# Recognition of a helical face of FliT by a nanobody

An exposed leucine, flanked along its helix by a lysine and a glutamate, marks the site studied here on the flagellar protein FliT from Thalassomonas. The binder is a nanobody (VHH). Every structure and effect described is a prediction, and none rests on a binding measurement.

Target sequence: MTTEPMQMSAPDLKQELLALIALSEEMLAIAQEEEIDVNLLAEKEQQRSAGVQHFFQAYDKSAYQTEKQLLSTLQQLDRQILTRCNEYKQTVADQLIGFKKNQKAVNAYKGK

Starting nanobody: EVQLVESGGGLVQAGGSLRLSCVASGISLSGSQNAWYRQPPGNERDWVATISTRITVVADSVKGRFTVSRDNAKNTLYLQMNSLEPEDTATYYCWDHRSKIWGQGTLVTVSS

A model of the two together, with the target as the first chain:
Amino acid sequence: MTTEPMQMSAPDLKQELLALIALSEEMLAIAQEEEIDVNLLAEKEQQRSAGVQHFFQAYDKSAYQTEKQLLSTLQQLDRQILTRCNEYKQTVADQLIGFKKNQKAVNAYKGK
Amino acid sequence: EVQLVESGGGLVQAGGSLRLSCVASGISLSGSQNAWYRQPPGNERDWVATISTRITVVADSVKGRFTVSRDNAKNTLYLQMNSLEPEDTATYYCWDHRSKIWGQGTLVTVSS
Repeated sequence: MTTEPMQMSAPDLKQELLALIALSEEMLAIAQEEEIDVNLLAEKEQQRSAGVQHFFQAYDKSAYQTEKQLLSTLQQLDRQILTRCNEYKQTVADQLIGFKKNQKAVNAYKGK
Repeated sequence: EVQLVESGGGLVQAGGSLRLSCVASGISLSGSQNAWYRQPPGNERDWVATISTRITVVADSVKGRFTVSRDNAKNTLYLQMNSLEPEDTATYYCWDHRSKIWGQGTLVTVSS
């Protein structure tokens, strides 16, 4: 007798969506840190992108159309991750703009 | 030591209710995706319900009868099972996605 509790059903469409959602939740947690670990986030995005590509190659609309709520959740997570990444990029850009403004002010004061 | 411990299983008559608990130690359930699975005697382990911060979803076969919830302060996952049927007889397992750990299971027997 093989190990009884370790035998699992084959993954199905819903289980693949739940795994993508779990990966997206991990990515959102990374993106919400004060300083984003961009290398780790990029690694997770590569995994998620591969999983999304596999999902839509494996299942067509007739197979996944009953899972609108899970698909919507995945899309919402993707938008939240992108929003946080854009905010992070804007914060860095604003810091650089502030540095350039300070340098310009110093140069104007000294330049006669 | 990291572990998940299920409890609350037992013998119940059809139409009855049970509440299963899964207490985590050595890991935090907060911020992870957690699930309940069940393994009927002589069969593969089947997905029952999943919960995370973003989602709460149950299998079609138990929709309207089973509810999954989580108490992060107690580090405990719950499965409320109502309107139990003999087909719900199984060993029930909890799962934590982040740690990739299964509990050891609690047996639920539903008699007619």

Residues are numbered sequentially along each chain, not by an antibody scheme. At the start, that leucine, target Leu18, meets binder Gln33, Trp47 and Thr50. Each variant is made from, and compared with, the best design so far, called the reference.

## 1. Arg54Asn

Binder Arg54, in CDR2, hydrogen-bonds to target Gln80 and, through its backbone, to Glu25, while lying against Glu25 and Leu77. Changing it to asparagine is predicted to stabilize the complex, and the variant becomes the reference.

Asn54 touches and hydrogen-bonds to Glu25 alone. The shorter side chain may cost less to hold in place than a flexible arginine.

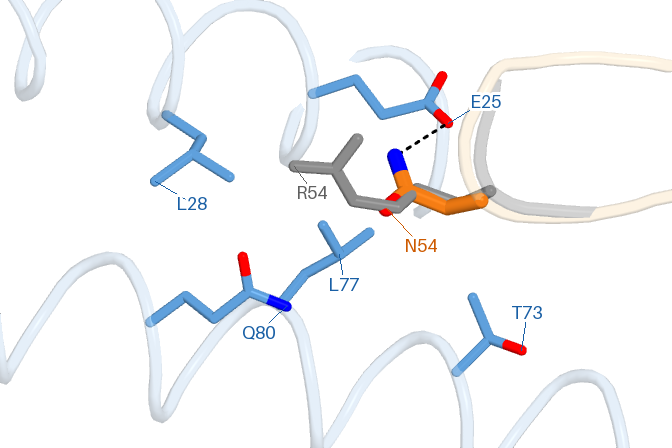
Arg54Asn, with the old side chain in gray, the new in orange, and target Glu25, Leu28, Thr73, Leu77 and Gln80 in blue. These views use one predicted model apiece and draw its polar contacts as dashes; the description keeps to bonds found in a majority of the models.

## 2. Thr53Leu and His97Phe

Leucine replaces Thr53 of CDR2, which grazes target Glu25, and phenylalanine replaces His97 of CDR3, which rests on target Ala22. The variant ranks far worse.

The model finds no reliable placement for it, so contacts cannot show which hydrophobic replacement is responsible.

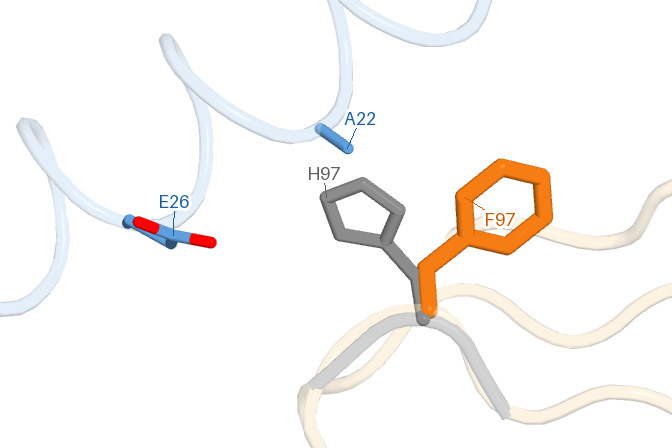
His97Phe, overlaid on the reference pose, near target Ala22 and Glu26.

## 3. Gln33Tyr and Thr53Asn

Gln33, in CDR1, hydrogen-bonds to the backbone of target Leu18 and leans on Ala22. It becomes tyrosine, while Thr53, at the fringe of target Glu25, becomes asparagine. By the model, this variant is far less likely to bind.

No well-defined complex emerges. A bulky ring probably cannot reproduce the glutamine's hydrogen bond, although the second edit may contribute.

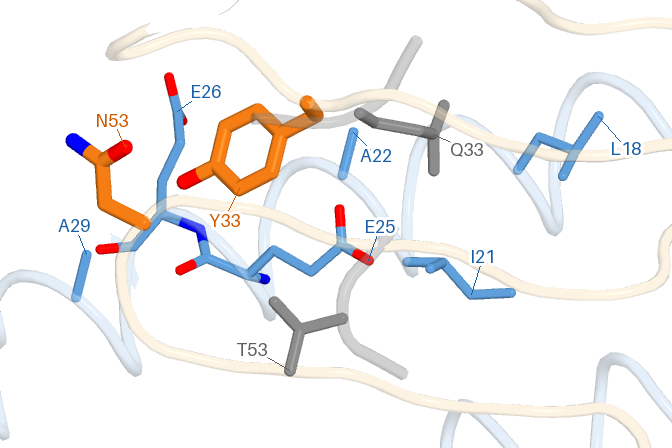
Gln33Tyr and Thr53Asn with target Leu18, Ile21, Ala22, Glu25, Glu26 and Ala29.

## 4. Gln33Val

Valine alone replaces the binder glutamine that meets target Leu18 and Ala22. The edit is predicted to be strongly deleterious.

The binder's placement becomes uncertain. Valine's side chain cannot form hydrogen bonds, which suggests that the amide's link to the target backbone helps position the nanobody.

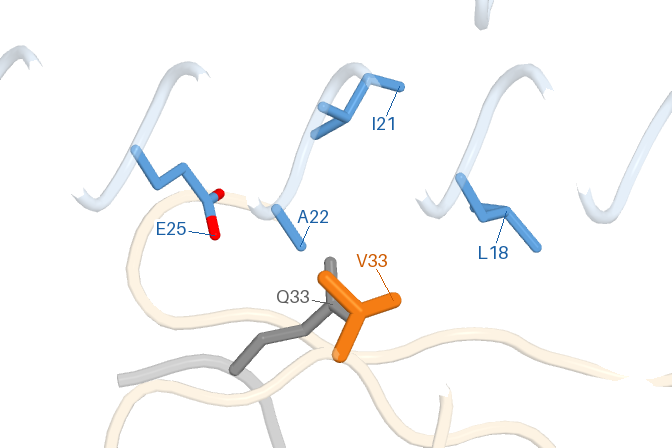
Gln33Val beside target Leu18, Ile21, Ala22 and Glu25.

## 5. Gln33Leu and His97Leu

Both binder residues that touch target Ala22 become leucine, including the glutamine bonded to the backbone of Leu18. The modelled interaction gets much weaker.

There is no dependable pose to inspect. Leucine is close to glutamine in size, so bulk may be no substitute for the amide, but the edit at 97 clouds that reading.

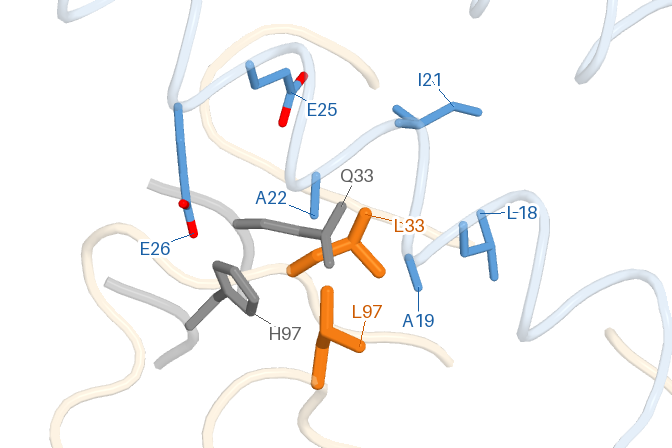
Gln33Leu and His97Leu with target Leu18, Ala19, Ile21, Ala22, Glu25 and Glu26.

## 6. Ser52Gly and Ile55Val

Two CDR2 residues shrink: Ser52, which hydrogen-bonds to target Glu25, and Ile55, which lies against target Ile21 and Thr73. Together the edits are predicted to destabilize the complex.

Gly52 makes no lasting contact, and Val55 shifts to target Leu18. Losing the hydroxyl that pairs with the carboxylate is a plausible cause, and glycine may also loosen the loop.

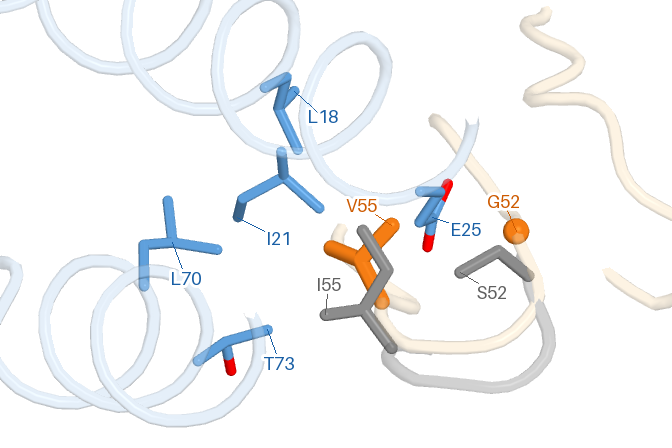
Ser52Gly and Ile55Val with target Leu18, Ile21, Glu25, Leu70 and Thr73.

## 7. Gln33Tyr and Asn54Asp

Tyrosine replaces Gln33, the partner of target Leu18 and Ala22, and aspartate replaces Asn54, which hydrogen-bonds to target Glu25. This pair ranks far worse than the reference.

The binding geometry is unresolved. Besides the loss of the glutamine amide, repulsion between Asp54 and target Glu25 could contribute.

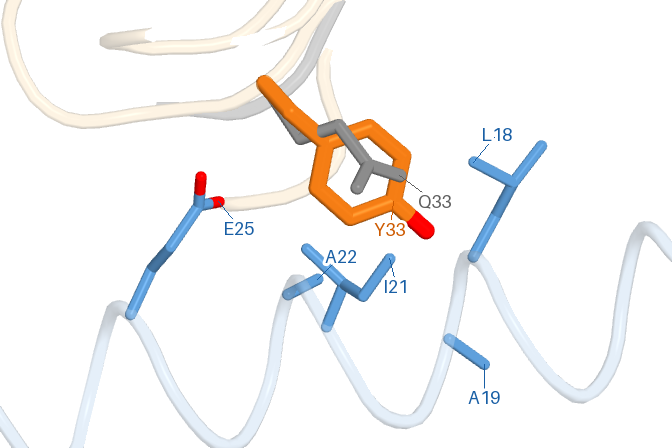
Gln33Tyr, superimposed on the reference pose, with target Leu18, Ala19, Ile21, Ala22 and Glu25.

## 8. Ser52Ala and His97Val

Alanine takes the place of Ser52, hydrogen-bonded to target Glu25, and valine that of His97, next to target Ala22. A large destabilization of the complex is predicted.

The model cannot settle on an arrangement. Alanine, like glycine, lacks the hydroxyl, and valine may be too short to cover Ala22, but these effects are not separated.

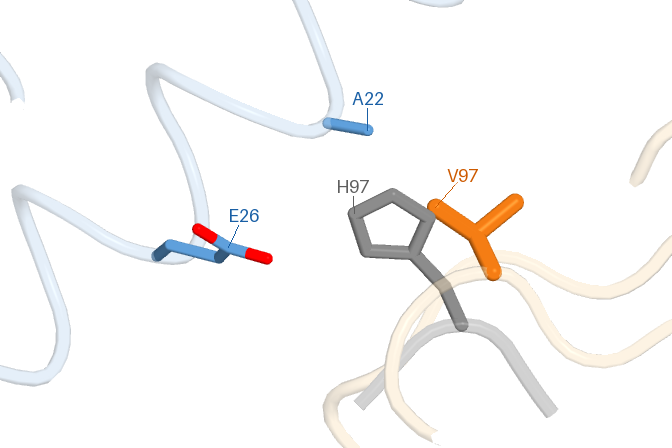
His97Val near target Ala22 and Glu26.

## 9. Gln33Ala

Binder Gln33, which reaches target Ala22 and the backbone of Leu18, is cut back to a methyl group. Binding becomes far less likely, by the model.

Ala33 still touches Ala22, but the hydrogen bond is gone. Binder Asn54 gains a backbone hydrogen bond to target Glu25, and binder His97 and Arg98 reach target Ala19 and Glu26, respectively. These gains do not compensate, which again points to the importance of the glutamine's bond.

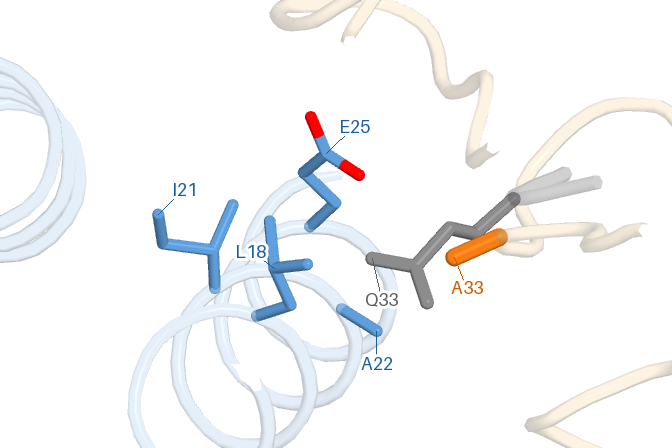
Gln33Ala with target Leu18, Ile21, Ala22 and Glu25.

## 10. Asn54Tyr and His97Lys

Asn54, a hydrogen-bond partner of target Glu25, becomes tyrosine, and His97, on target Ala22, becomes lysine. The modelled interaction gets weaker.

Tyr54 spreads over target Glu25, Leu28 and Leu77 without that bond, and Lys97 stays on Ala22. Binder Val57 picks up target Leu18, while binder Tyr37 loses its hydrogen bond to target Gln15. The added packing may not repay the lost polar contacts.

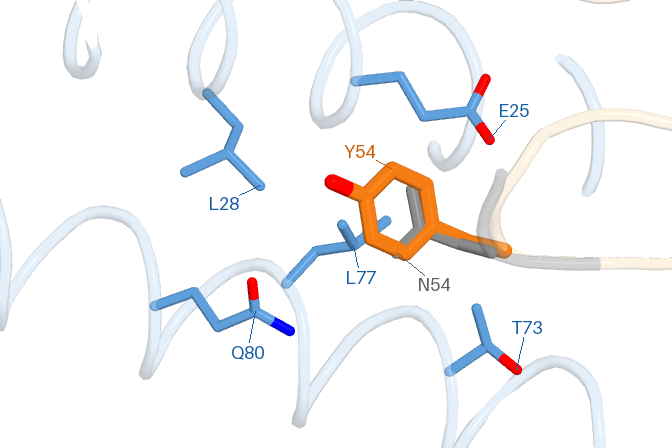
Asn54Tyr among target Glu25, Leu28, Thr73, Leu77 and Gln80.

## 11. Thr53Pro and His97Tyr

Proline replaces Thr53, which only skims target Glu25, and tyrosine replaces His97 over target Ala22. The pair is predicted to be beneficial, and both edits enter the reference.

Pro53 remains marginal to the interface, whereas Tyr97 covers target Leu23 as well as Ala22. The backbone of binder Asn54 now bonds to target Glu25, and binder Ile55 and Val57 gain target Gln69 and Leu18, respectively. Proline may stiffen CDR2 while the larger ring buries more helix surface, but neither edit can be credited alone.

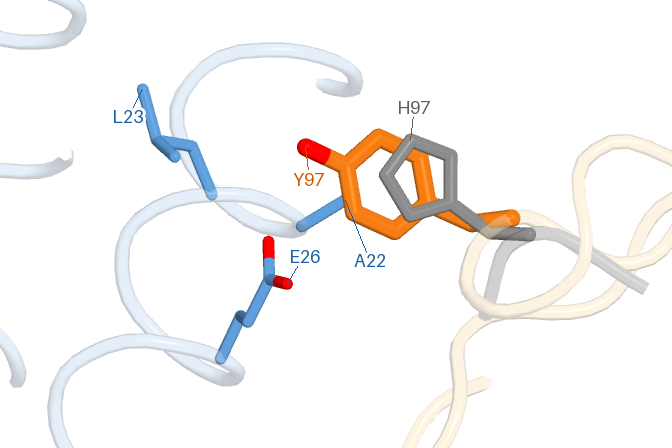
His97Tyr with target Ala22, Leu23 and Glu26.

## 12. Gln33Val and Pro53Arg

Gln33, still engaged with target Leu18 and Ala22, becomes valine, and Pro53, in faint contact with target Glu25, becomes arginine. The result ranks far worse.

No trustworthy pose is obtained. Gln33Val was already strongly deleterious in the model by itself, so it probably suffices as an explanation, and the effect of arginine remains unknown.

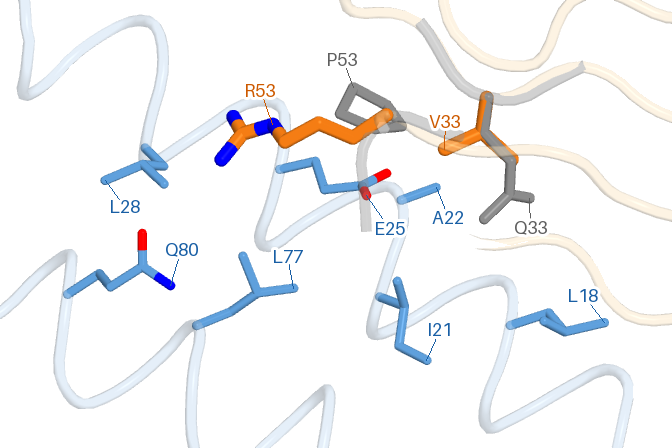
Gln33Val and Pro53Arg, overlaid on the reference pose, with target Leu18, Ile21, Ala22, Glu25, Leu28, Leu77 and Gln80.

## 13. Ile55Val and Val57Glu

In CDR2, Ile55 now lies against target Gln69 and Leu70, and Val57 against target Leu18. With valine at 55 and glutamate at 57, the modelled interaction gets stronger, and this variant becomes the reference.

Val55 settles on target Leu18 and Ile21. Glu57 runs along target Lys14, Leu18 and Leu70 and forms a salt bridge with the lysine. Elsewhere, binder Glu44 meets target Met8, binder Arg45 pairs backbones with target Gln7, and binder Tyr97 hydrogen-bonds to target Glu26, although binder Tyr37 loses its bond to target Gln15. Charge pairing is a likely contributor, but Val57Glu is not tested alone.

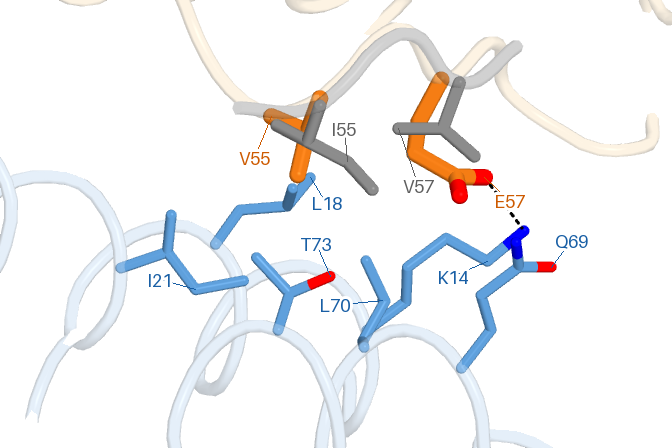
Ile55Val and Val57Glu with target Lys14, Leu18, Ile21, Gln69, Leu70 and Thr73.

## 14. Ser99Leu

Ser99, in CDR3, has no persistent contact with the target. Replacing it with leucine is predicted to destabilize the complex.

Leu99 finds no steady partner either, and the hydrogen bond from binder Tyr97 to target Glu26 disappears. The effect is presumably indirect, through the shape of the loop.

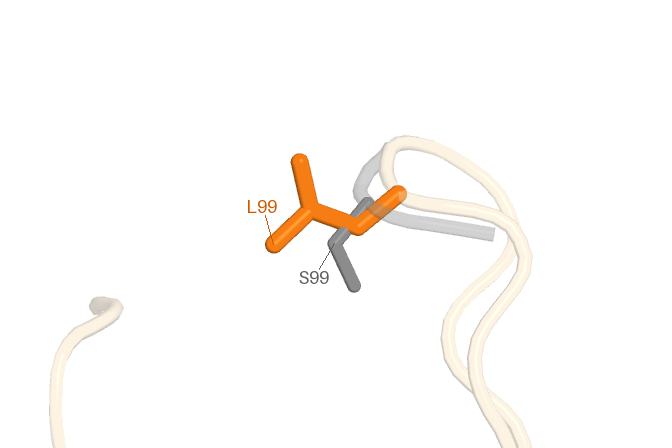
Ser99Leu, with no target residue near enough to be drawn.

## 15. Glu57Tyr

Tyrosine replaces binder Glu57, which pairs with the charge of target Lys14 and touches Leu18 and Leu70. The model makes this variant far less likely to bind.

Its position on the target is poorly defined. The lost salt bridge is a likely factor, but because uncharged valine served here earlier, the ring's bulk may also matter.

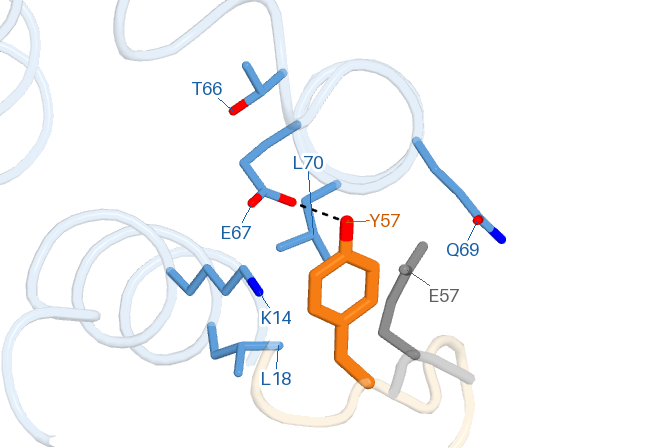
Glu57Tyr with target Lys14, Leu18, Thr66, Glu67, Gln69 and Leu70.

## 16. Asn54Thr

Binder Asn54 contacts target Glu25 and Leu77, with its backbone hydrogen-bonded to the glutamate. The change to threonine is predicted to be about neutral, and the reference keeps asparagine.

Thr54 preserves these contacts and adds a side-chain hydrogen bond to Glu25, while binder Val55 gains target Thr73. The two small polar residues seem to fill the same role, with the extra contacts bringing no evident advantage.

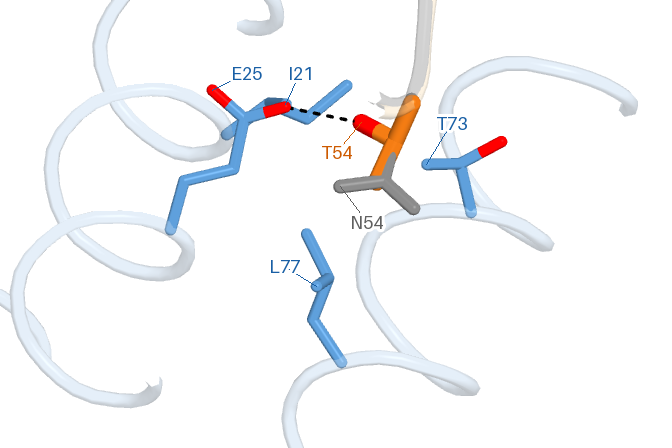
Asn54Thr beside target Ile21, Glu25, Thr73 and Leu77.

## 17. Ser52Arg

Arginine replaces binder Ser52, whose hydroxyl bonds to target Glu25. The edit is predicted to destabilize the complex severely.

The model yields no credible arrangement. Although arginine complements the glutamate's charge, it is probably too large for the space serine occupies.

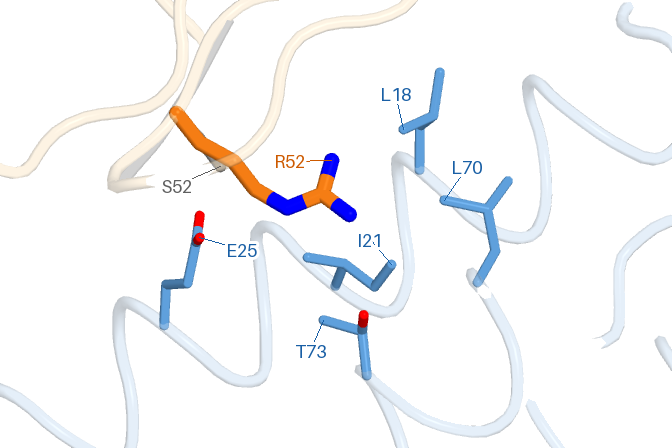
Ser52Arg, superimposed on the reference pose, with target Leu18, Ile21, Glu25, Leu70 and Thr73.

## What the target asks of a binder

The best design is variant 13, which carries Thr53Pro, Arg54Asn, Ile55Val, Val57Glu and His97Tyr. It ranks far better than the start, and its interface is predicted with confidence.

Final nanobody: EVQLVESGGGLVQAGGSLRLSCVASGISLSGSQNAWYRQPPGNERDWVATISPNVTEVADSVKGRFTVSRDNAKNTLYLQMNSLEPEDTATYYCWDYRSKIWGQGTLVTVSS

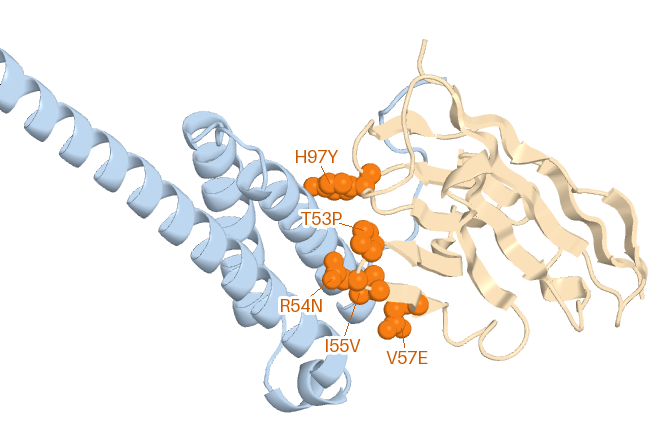
The final complex, with the target in pale blue, the binder in pale orange, and side chains that differ from the start as orange spheres.

The predictions favor nonpolar cover for target Leu18, supplied by binder Trp47, Thr50 and Val55, surrounded by well-placed polar groups. The clearest preference is glutamine at binder position 33, bonded to the Leu18 backbone. Target Glu25 is best met by serine at 52 and a small, neutral, polar residue at 54, either asparagine or threonine. Target Lys14 pairs with binder Glu57 and Asp60.

Tyrosine at binder position 97, spanning target Ala22, Leu23 and Glu26, is favored together with proline at 53. The unedited framework residues Tyr37, Glu44, Arg45, Asp46 and Trp102 hold the target loop from Met6 to Ser9, although their preferences are untested.

The predictions argue against trading the amide at 33 for a nonpolar or aromatic side chain, and against arginine at 52, tyrosine at 57 or leucine at 99. Removing the hydroxyl at 52 also looks unfavorable, though glycine and alanine appear there only in paired edits.